Biochemist: The target is a DUF600 family protein from Gammaproteobacteria, and the binder is an antibody Fv.

Target sequence: MENIDTLYLSIARNIINNTSSSWDSAEINAEVFDGTVKLKGGYHCNNIFTTFKFRHFDRKIISDFESIHLITTENLDNNWNRAKFTLEPSGDFNMEFEWDQELADEIERLNNE

Starting antibody: VH: QVQLQESGPGLVKPSETLSLTCTVSGFWVSGFTLHWVRQAPGKGLEWLGVIYIGGLISYNTPFTSRLTISVDTSKNQFSLKLSSVTAADTAVYYCARNEDFSIAHWGQGTLVTVSS VL: EIVLTQSPDFQSVTPKEKVTITCRASQSVSEELHWYQQKPDQSPKLLIKHASTLESGIPSRFSGSGSGTDFTLTINSLEAEDAATYYCQQQDSTPLTFGQGTKLEIK

Predicted structure:
Amino acid sequence: MENIDTLYLSIARNIINNTSSSWDSAEINAEVFDGTVKLKGGYHCNNIFTTFKFRHFDRKIISDFESIHLITTENLDNNWNRAKFTLEPSGDFNMEFEWDQELADEIERLNNE
Amino acid sequence: QVQLQESGPGLVKPSETLSLTCTVSGFWVSGFTLHWVRQAPGKGLEWLGVIYIGGLISYNTPFTSRLTISVDTSKNQFSLKLSSVTAADTAVYYCARNEDFSIAHWGQGTLVTVSS
Amino acid sequence: EIVLTQSPDFQSVTPKEKVTITCRASQSVSEELHWYQQKPDQSPKLLIKHASTLESGIPSRFSGSGSGTDFTLTINSLEAEDAATYYCQQQDSTPLTFGQGTKLEIK
């Protein structure tokens, strides 16, 4: 059975490959819905935020978030459509999941057009 | 300074529920991956289960029907319940925390004896 | 489930000699293999993480090597305080598993 920590590690390595040599913290904000993953994020260095160019990321980042969503929502009472992954140069990281009802309503509206 | 300490009854009757609490200091339980591991007297280490950063819980296969792992963020505590215990569940129980994707910090362990 | 098989189960060693303990995984665990030391009535202590990375505060006489299925813990010049049981542990996939242990005694 896949250890979710391997997915977290994969995301972290992808981030590290896309930061400058000196950085203080990084974040990725993911929207996950209907088989789609949308990413925003960047890193901080000396209070300056630089956005990621996700075309430079290993495309595994998309399947990483899809797999995390599948694994973490297997239980019916535990759904989410937003995730925030944060990383520090020490390797310390955090993952927060959120249900955004406005996002869910917008997706439902678009699907019924 | 990172510290973990197990607490709970040292004696539990067969068929009842073993309940342990891990009290931590130096970190917040919500920020780290946390494990329960046990060791029967004279035996090796047995991984029981984990709660990951982000809240996913996974149990070792033999325990999926009997084991519950939970977190109380308001008390900064991490707990284990094992139902329907037998003498085979007599062991030292450890709570532990990941660092750098490895189990680096361990409590001192607490012996739980299952006996009538 | 990934089975970790350690060798030997038991070893009695003269101080200052080199000790080698092996761990074989039933399938690849990449580099996600960790080594622990446990003395009587104590909790396990992480020695080596990710196959070969020495944990902070661990003496440099300890080292680890390997990848995939075959891993080795080496104690280069055995000290009396190294008498303990040693476990390998994989963290590549759930359930997480430990080797059966290697008990190391001093002659």
């Amino acid at each position: 059975m896949e250890n979710i920590d391997t997915l977290y590690l994969s995301i972290a390595r992808n981030i590290i490959n896309n930061t400058s040599s000196s950085w203080d913290s990084a974040e990725i904000n993911a929207e996950v819905f209907d088989g789609t993953v949308k990413l925003k994020g960047g890193y901080h260095c000396n209070n300056i935020f630089t956005t990621f160019k996700f075309r430079h990321f290993d495309r595994k980042i998309i399947s990483d978030f899809e797999s995390i969503h599948l694994i973490t929502t297997e239980n019916l009472d535990n759904n989410w459509n937003r995730a925030k992954f944060t990383l520090e140069p020490s390797g310390d990281f955090n993952m927060e999941f959120e249900w955004d009802q406005e996002l869910a309503d917008e997706i439902e509206r678009l699907n019924n057009e | 300074q990172v510290q973990l300490q197990e607490s709970g009854p040292g004696l539990v009757k067969p068929s009842e529920t073993l309940s342990l609490t891990c009290t931590v200091s130096g970190f917040w339980v919500s920020g780290f991956t946390l494990h329960w591991v046990r060791q029967a007297p004279g035996k090796g280490l047995e991984w029981l289960g984990v709660i990951y950063i982000g809240g996913l819980i996974s149990y070792n296969t033999p325990f999926t029907s009997r084991l519950t792992i939970s977190v109380d963020t308001s008390k900064n505590q991490f707990s284990l319940k094992l139902s329907s215990v037998t003498a085979a569940d007599t062991a030292v129980y450890y709570c532990a925390r990941n660092e750098d994707f490895s189990i680096a910090h361990w409590g001192q362990g607490t012996l739980v004896t299952v006996s009538s | 489930e990934i089975v970790l098989t350690q060798s030997p189960d038991f070893q009695s060693v003269t101080p200052k000699e080199k000790v080698t303990i092996t761990c074989r995984a039933s399938q690849s665990v990449s580099e996600e293999l960790h080594w622990y030391q446990q003395k009587p009535d104590q909790s396990p202590k992480l020695l080596i993480k990710h196959a070969s990375t020495l944990e902070s505060g661990i003496p440099s006489r300890f080292s680890g090597s390997g990848s995939g299925t075959d891993f080795t813990l080496t104690i280069n010049s055995l000290e009396a305080e190294d008498a303990a049981t040693y476990y390998c542990q994989q963290q590549d996939s759930t359930p997480l598993t430990f080797g059966q242990g290697t008990k190391l005694e001093i002659k």

Where does the antibody sit?

Structural biologist: It covers the target's N-terminal loop and first helix, a neighbouring strand and part of another helix. Every structure and outcome here comes from computation, with nothing measured. Numbering runs sequentially along each chain.

Heavy-chain Y52, I53, L56, N98 and F101 meet the helices and strand, while light-chain Q91 and T94 reach the N-terminal loop.

Biochemist: What happens with heavy-chain Y to T at position 52, together with heavy-chain N to H at position 98?

Structural biologist: Y52, in CDR-H2, hydrogen-bonds to target N3 and lies against N3, I4 and D5. N98, in CDR-H3, hydrogen-bonds to target D5. The pair is predicted to diminish binding. The mutant cannot be placed reliably, so its contacts are unknown. Losing the ring or disturbing the bond to D5 could each be responsible.

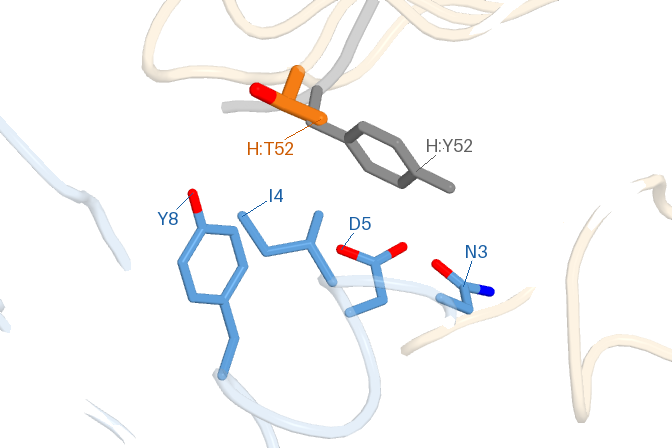
Heavy-chain Y to T at position 52, overlaid on the earlier pose, with the old side chain gray, the new one orange and target N3, I4, D5 and Y8 blue. In every panel, a dashed line is a polar contact in that particular model; the text counts only contacts that most of the models share.

Biochemist: And heavy-chain I to F at position 53?

Structural biologist: This CDR-H2 isoleucine rests on target F93 and N94, and its backbone hydrogen-bonds to target Y8. Computed binding goes down. No trustworthy pose emerges, but a rigid ring may fit the strand less well than a compact, branched side chain.

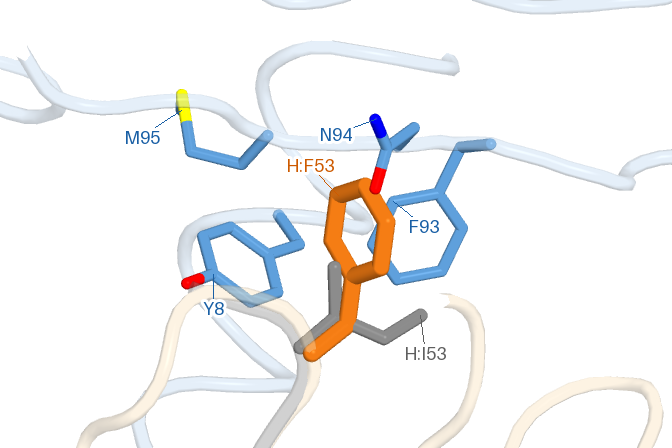
Heavy-chain I to F at position 53, overlaid on the earlier pose beside target Y8, F93, N94 and M95.

Biochemist: What about heavy-chain I to M at position 53, with light-chain S to N at position 93?

Structural biologist: I53 has those same contacts, and S93, in CDR-L3, only grazes target M1 and N3. This mutant is also predicted to diminish binding, so the starting antibody remains the current lead. Its geometry is uncertain. A preference for isoleucine would fit both results, although the light-chain swap may contribute.

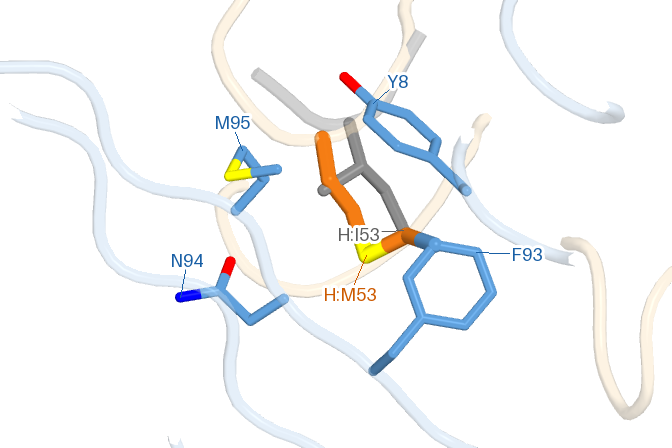
Heavy-chain I to M at position 53, with target Y8, F93, N94 and M95.

Biochemist: How does heavy-chain G to Y at position 54 fare?

Structural biologist: The glycine, also in CDR-H2, sits just within reach of target Y8, M95 and F97. With tyrosine, computed binding goes down. Without a dependable pose, I can only suggest that space is tight or that the loop needs glycine's backbone freedom.

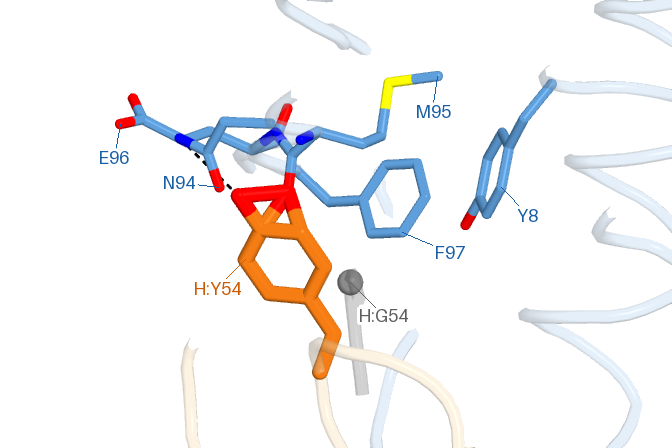
Heavy-chain G to Y at position 54, near target Y8, M95 and F97.

Biochemist: And light-chain T to D at position 94?

Structural biologist: T94, in CDR-L3, hydrogen-bonds to the backbone of target M1 and leans on N3. Computed binding goes up sharply, and this mutant becomes the current lead. The aspartate gives up the bonds to M1 and forms one to N3 while still resting against it. A carboxylate is a good hydrogen-bond acceptor, which probably suits that asparagine.

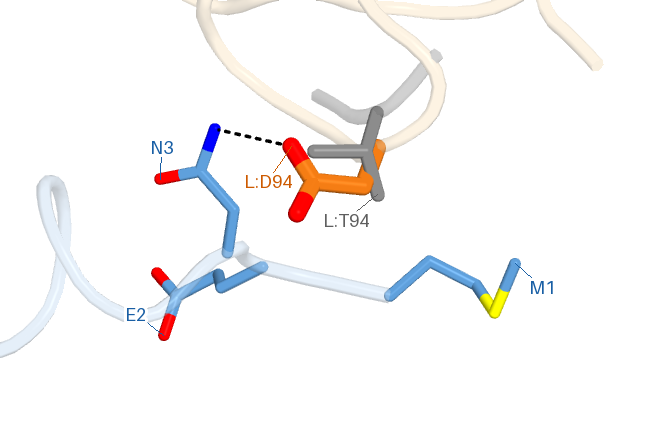
Light-chain T to D at position 94, with target M1, E2 and N3.

Biochemist: On that background, what about heavy-chain Y to R at position 52 and light-chain L to P at position 96?

Structural biologist: Y52 covers target N3, I4 and D5, while L96, in CDR-L3, merely brushes N3. Together the swaps are predicted to diminish binding greatly. Arginine touches I4 and forms a salt bridge with D5, and proline makes no lasting contact. However, heavy-chain N98 and F101 lose their hold on D5, and light-chain D92 loses a backbone bond to N3. Arginine may disrupt the network around D5, and a new salt bridge from light-chain E32 to target R13 does not compensate.

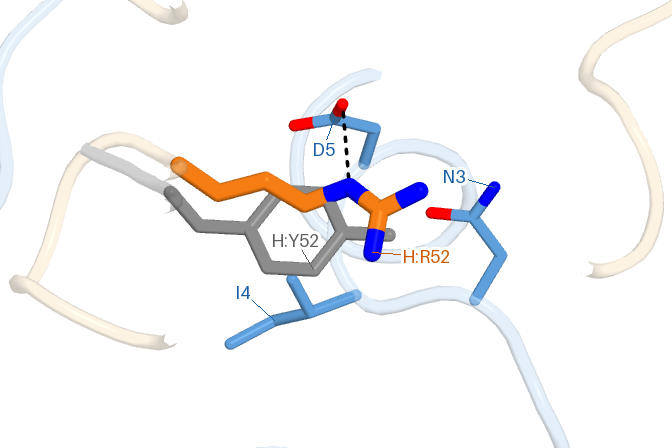
Heavy-chain Y to R at position 52, with target N3, I4 and D5.

Biochemist: Suppose the heavy chain takes F to Y at position 32 and L to D at position 56.

Structural biologist: F32, in CDR-H1, hardly meets target D92, whereas L56, in CDR-H2, lies against target I4, I71 and T72. Computed binding goes down. The tyrosine stays peripheral, and the aspartate keeps only T72. A charge beside two isoleucines is plausibly unfavorable, though neither swap is seen alone.

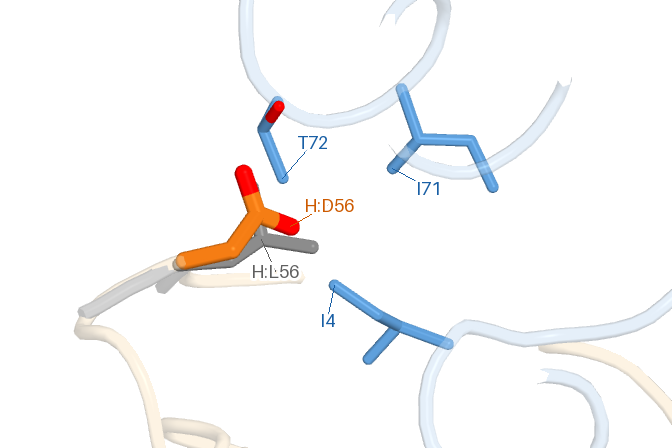
Heavy-chain L to D at position 56, with target I4, I71 and T72.

Biochemist: What does heavy-chain D to S at position 100 do?

Structural biologist: This CDR-H3 aspartate has no consistent partner on the target. Computed binding stays about level, and the swap is not kept. Serine finds no partner either, which probably explains the indifference.

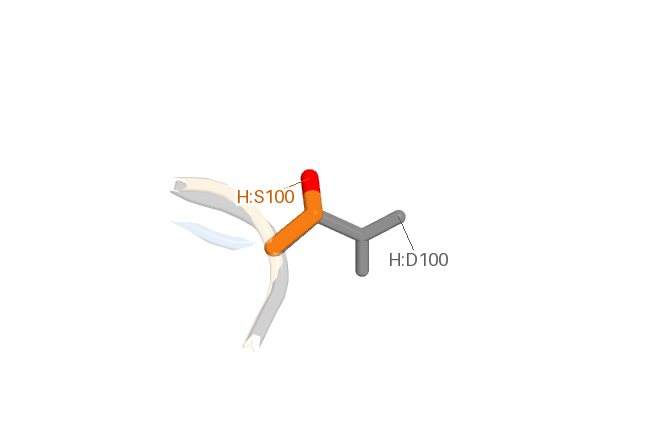
Heavy-chain D to S at position 100, with no target residue near enough to draw.

Biochemist: How about heavy-chain G to S at position 31, plus light-chain D to Y at position 92?

Structural biologist: G31, in CDR-H1, skims target F93, and light-chain D92, in CDR-L3, shares a backbone-to-backbone hydrogen bond with target N3. The pair is predicted to boost binding greatly, and both swaps join the current lead. Serine still only skims F93. Tyrosine keeps the bond to N3, settles against target E2 and T6, and adds a backbone hydrogen bond to T6. The extra packing, and the removal of a negative charge near E2, make tyrosine the likelier contributor, but the two swaps are not separated.

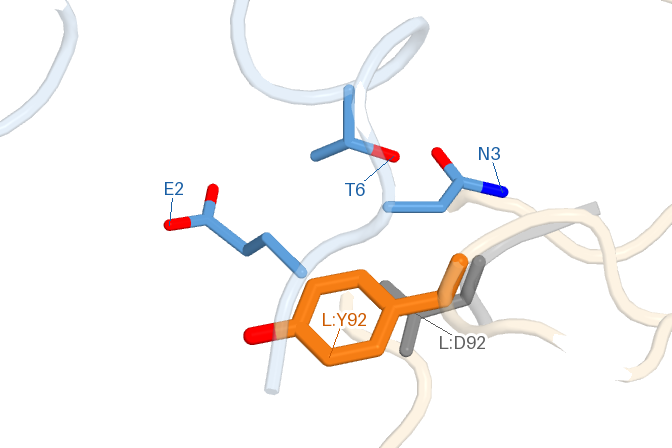
Light-chain D to Y at position 92, with target E2, N3 and T6.

Biochemist: Then heavy-chain G to A at position 54, with light-chain Y to T at position 92?

Structural biologist: G54 lightly touches target Y8, M95 and F97, and Y92 has the contacts just described. Computed binding goes down steeply. Alanine now presses on F97, while threonine retains both backbone bonds but loses the packing on target E2 and T6. Crowding at the strand, loss of the ring, or both could explain it.

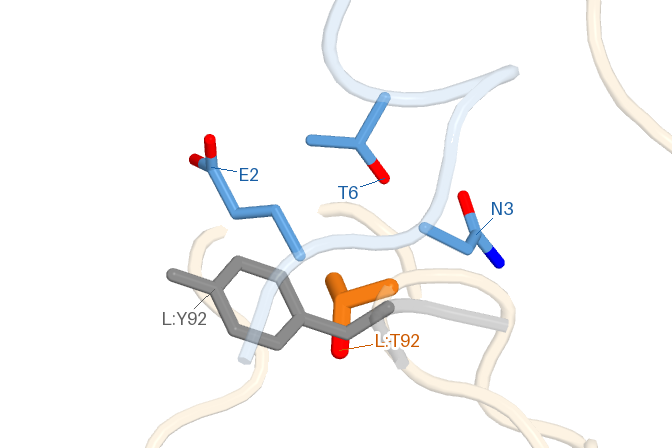
Light-chain Y to T at position 92, with target E2, N3 and T6.

Biochemist: What about heavy-chain L to S at position 56?

Structural biologist: The leucine spans target I4, I71 and T72. Predicted binding is essentially unchanged, and the current lead keeps leucine. Serine makes only glancing contact with I4 and T72, while heavy-chain T33 gains a hydrogen bond to target D5. The leucine's packing thus looks dispensable, suggesting that the earlier aspartate mutant suffers from its charge or its companion swap.

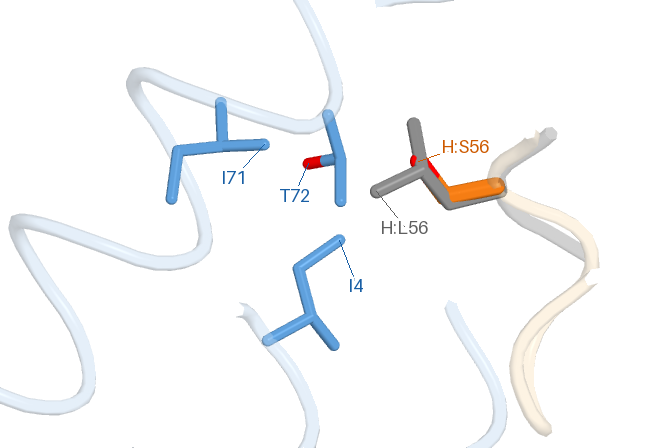
Heavy-chain L to S at position 56, with target I4, I71 and T72.

Biochemist: Take two light-chain swaps, S to M at position 93 and D to L at position 94.

Structural biologist: In the current lead, S93 hydrogen-bonds to the backbone of target M1, and D94 to target N3. This mutant is predicted to diminish binding severely. Both new side chains lie against M1. Leucine also makes a backbone bond to M1 and touches N3, but does not hydrogen-bond to N3. Farther off, heavy-chain I53 loses target Y8 and N94, and heavy-chain L56 loses I71. Greasy contact seems a poor substitute for polar pairing here and may shift the whole antibody.

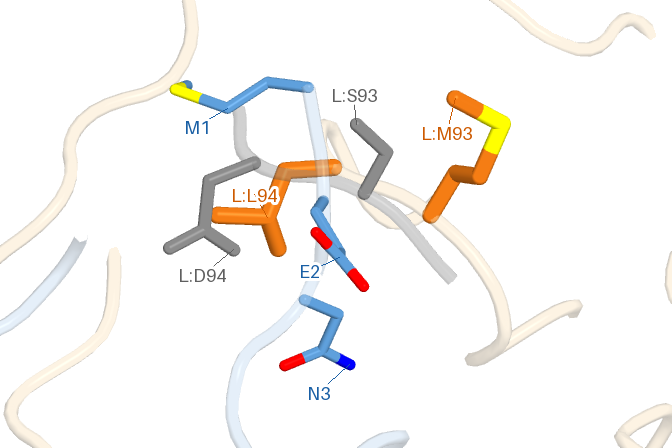
Light-chain S to M at position 93 and D to L at position 94, with target M1, E2 and N3.

Biochemist: And light-chain L to P at position 96 by itself?

Structural biologist: The leucine has only marginal contact with target N3. Computed binding holds steady, and the swap is left out. Proline has no stable contact with the target. That points toward the arginine as the problem in the earlier pair, although the background now differs.

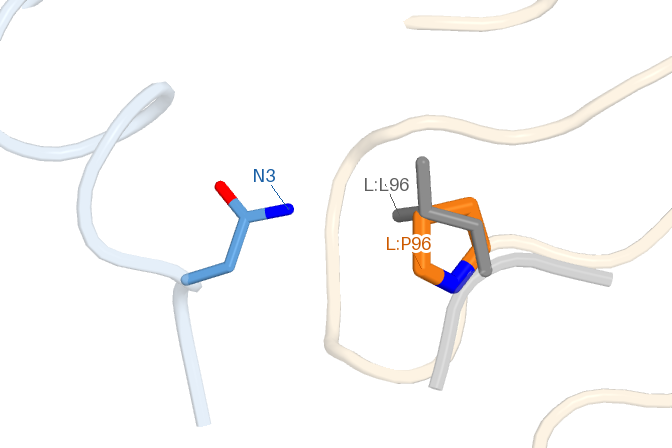
Light-chain L to P at position 96, with target N3.

Biochemist: What comes of heavy-chain T to N at position 33?

Structural biologist: T33, in CDR-H1, just reaches target D5. Computed binding goes down by a wide margin. Asparagine gains a hydrogen bond to D5, but heavy-chain I53 loses its bond to target Y8 and its packing on F93 and N94. Accommodating the longer side chain apparently pulls CDR-H2 off the strand, so one new bond can cost more than it brings.

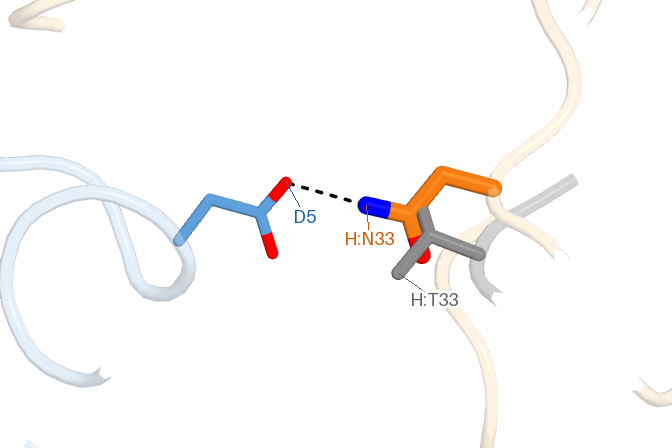
Heavy-chain T to N at position 33, with target D5.

Biochemist: How about heavy-chain G to P at position 54 and light-chain Y to F at position 92?

Structural biologist: G54 borders target Y8, M95 and F97, while Y92 rests on target E2 and T6 and bonds through its backbone to N3 and T6. The combination is predicted to diminish binding greatly. There is no reliable pose to inspect. Since phenylalanine preserves the ring and proline restricts the backbone, I suspect the proline, consistent with the other mutants that replace this glycine.

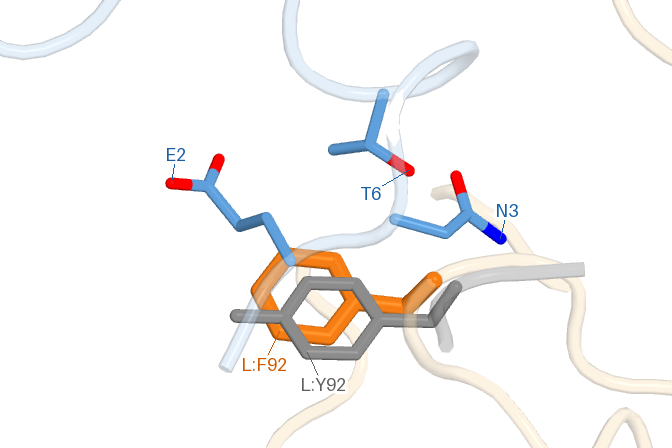
Light-chain Y to F at position 92, with target E2, N3 and T6.

Biochemist: And heavy-chain L to Q at position 56, with light-chain Y to R at position 92?

Structural biologist: L56 contacts target I4, I71 and T72, and the Y92 ring covers target E2 and T6. Computed binding scarcely moves, so the current lead stands. Glutamine keeps I71 and T72, and arginine keeps E2 and both backbone bonds. A long side chain that reaches E2 may be enough, unless the two swaps offset each other.

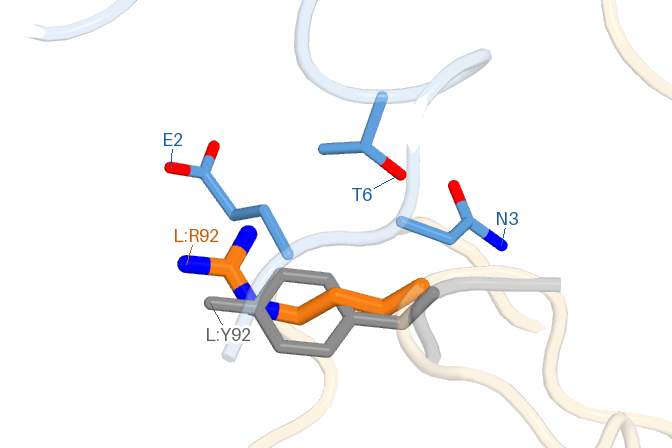
Light-chain Y to R at position 92, with target E2, N3 and T6.

Biochemist: What about heavy-chain F to M at position 101, with light-chain D to T at position 94?

Structural biologist: F101, in CDR-H3, nestles among target D5, Y8, L9 and F93, and D94 hydrogen-bonds to target N3. Here computed binding goes down heavily. Methionine touches only target D5 and T6, and threonine trades the N3 bond for a backbone bond to M1. Light-chain Y92 also loses target E2, and heavy-chain L56 slips off I4 and I71. Undoing the aspartate probably costs a lot by itself, so methionine's share is unclear.

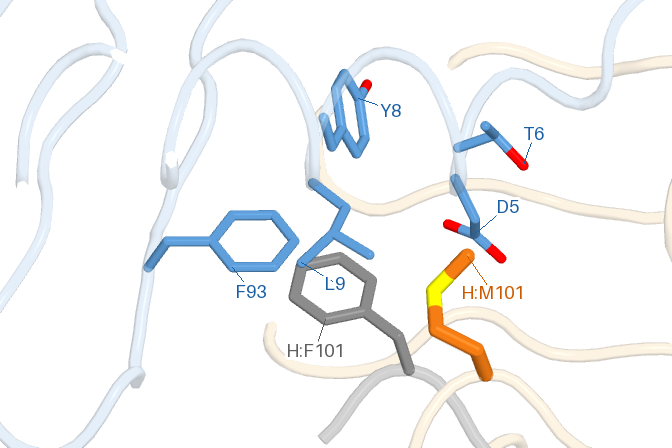
Heavy-chain F to M at position 101, with target D5, T6, Y8, L9 and F93.

Biochemist: And heavy-chain F to Y at position 101?

Structural biologist: The phenylalanine bridges target D5, Y8 and L9 on the helix and F93 on the strand. Predicted binding is about the same, and the swap is not adopted. Tyrosine preserves those contacts, suggesting that the ring does the work and the hydroxyl is tolerated.

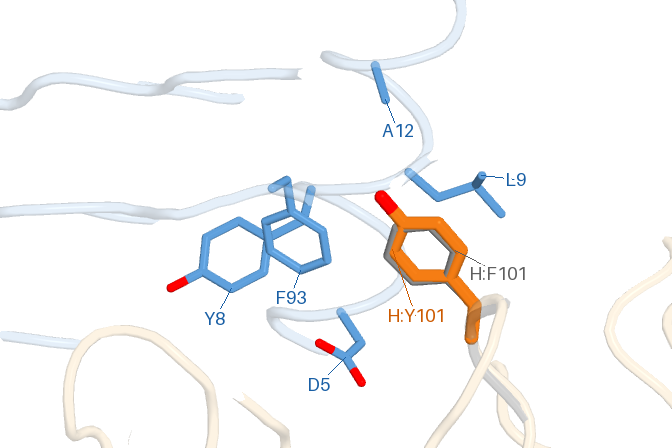
Heavy-chain F to Y at position 101, with target D5, Y8, L9, A12 and F93.

Biochemist: Which design ranks best overall?

Structural biologist: The one carrying heavy-chain G to S at position 31, light-chain D to Y at position 92 and light-chain T to D at position 94. Its computed binding is far above that of the start, and its interface is modelled with confidence.

Its sequence: VH: QVQLQESGPGLVKPSETLSLTCTVSGFWVSSFTLHWVRQAPGKGLEWLGVIYIGGLISYNTPFTSRLTISVDTSKNQFSLKLSSVTAADTAVYYCARNEDFSIAHWGQGTLVTVSS VL: EIVLTQSPDFQSVTPKEKVTITCRASQSVSEELHWYQQKPDQSPKLLIKHASTLESGIPSRFSGSGSGTDFTLTINSLEAEDAATYYCQQQYSDPLTFGQGTKLEIK

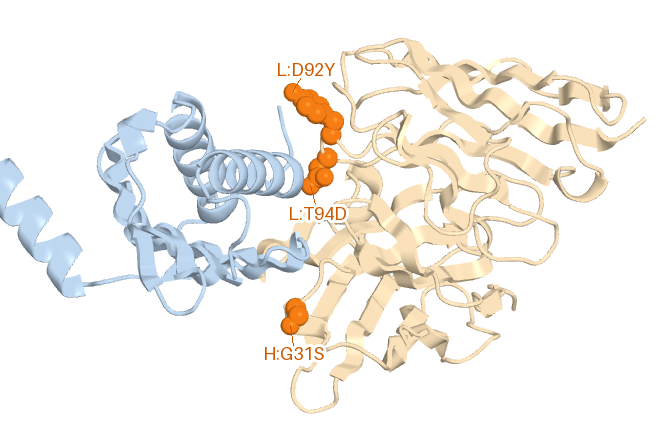
The whole final complex, with the target pale blue, the binder pale orange and side chains that differ from the start as orange spheres.

Biochemist: So what does this target want from a binder?

Structural biologist: Around the target's N-terminus, the predictions favor aspartate at light-chain 94 to hydrogen-bond with target N3, beside a serine at light-chain 93 that bonds to target M1. Light-chain 92 appears to need a large side chain reaching target E2, such as tyrosine or perhaps arginine.

On the heavy chain, they favor Y52 over target I4 and D5, N98 bonded to D5, I53 against the strand, and glycine at 54. Either phenylalanine or tyrosine at heavy-chain 101 bridges helix and strand. Heavy-chain 56 accepts neutral polar residues, heavy-chain 100 accepts serine, and light-chain 96 accepts proline.

The predictions disfavor replacing heavy-chain I53 or G54, or putting asparagine at heavy-chain 33. Paired swaps also argue, less directly, against losing heavy-chain Y52, placing an acid at heavy-chain 56, or making light-chain 93 and 94 hydrophobic. Above all, they favor holding the target's loop, helix and strand together over adding a hydrogen bond or salt bridge at the expense of those contacts.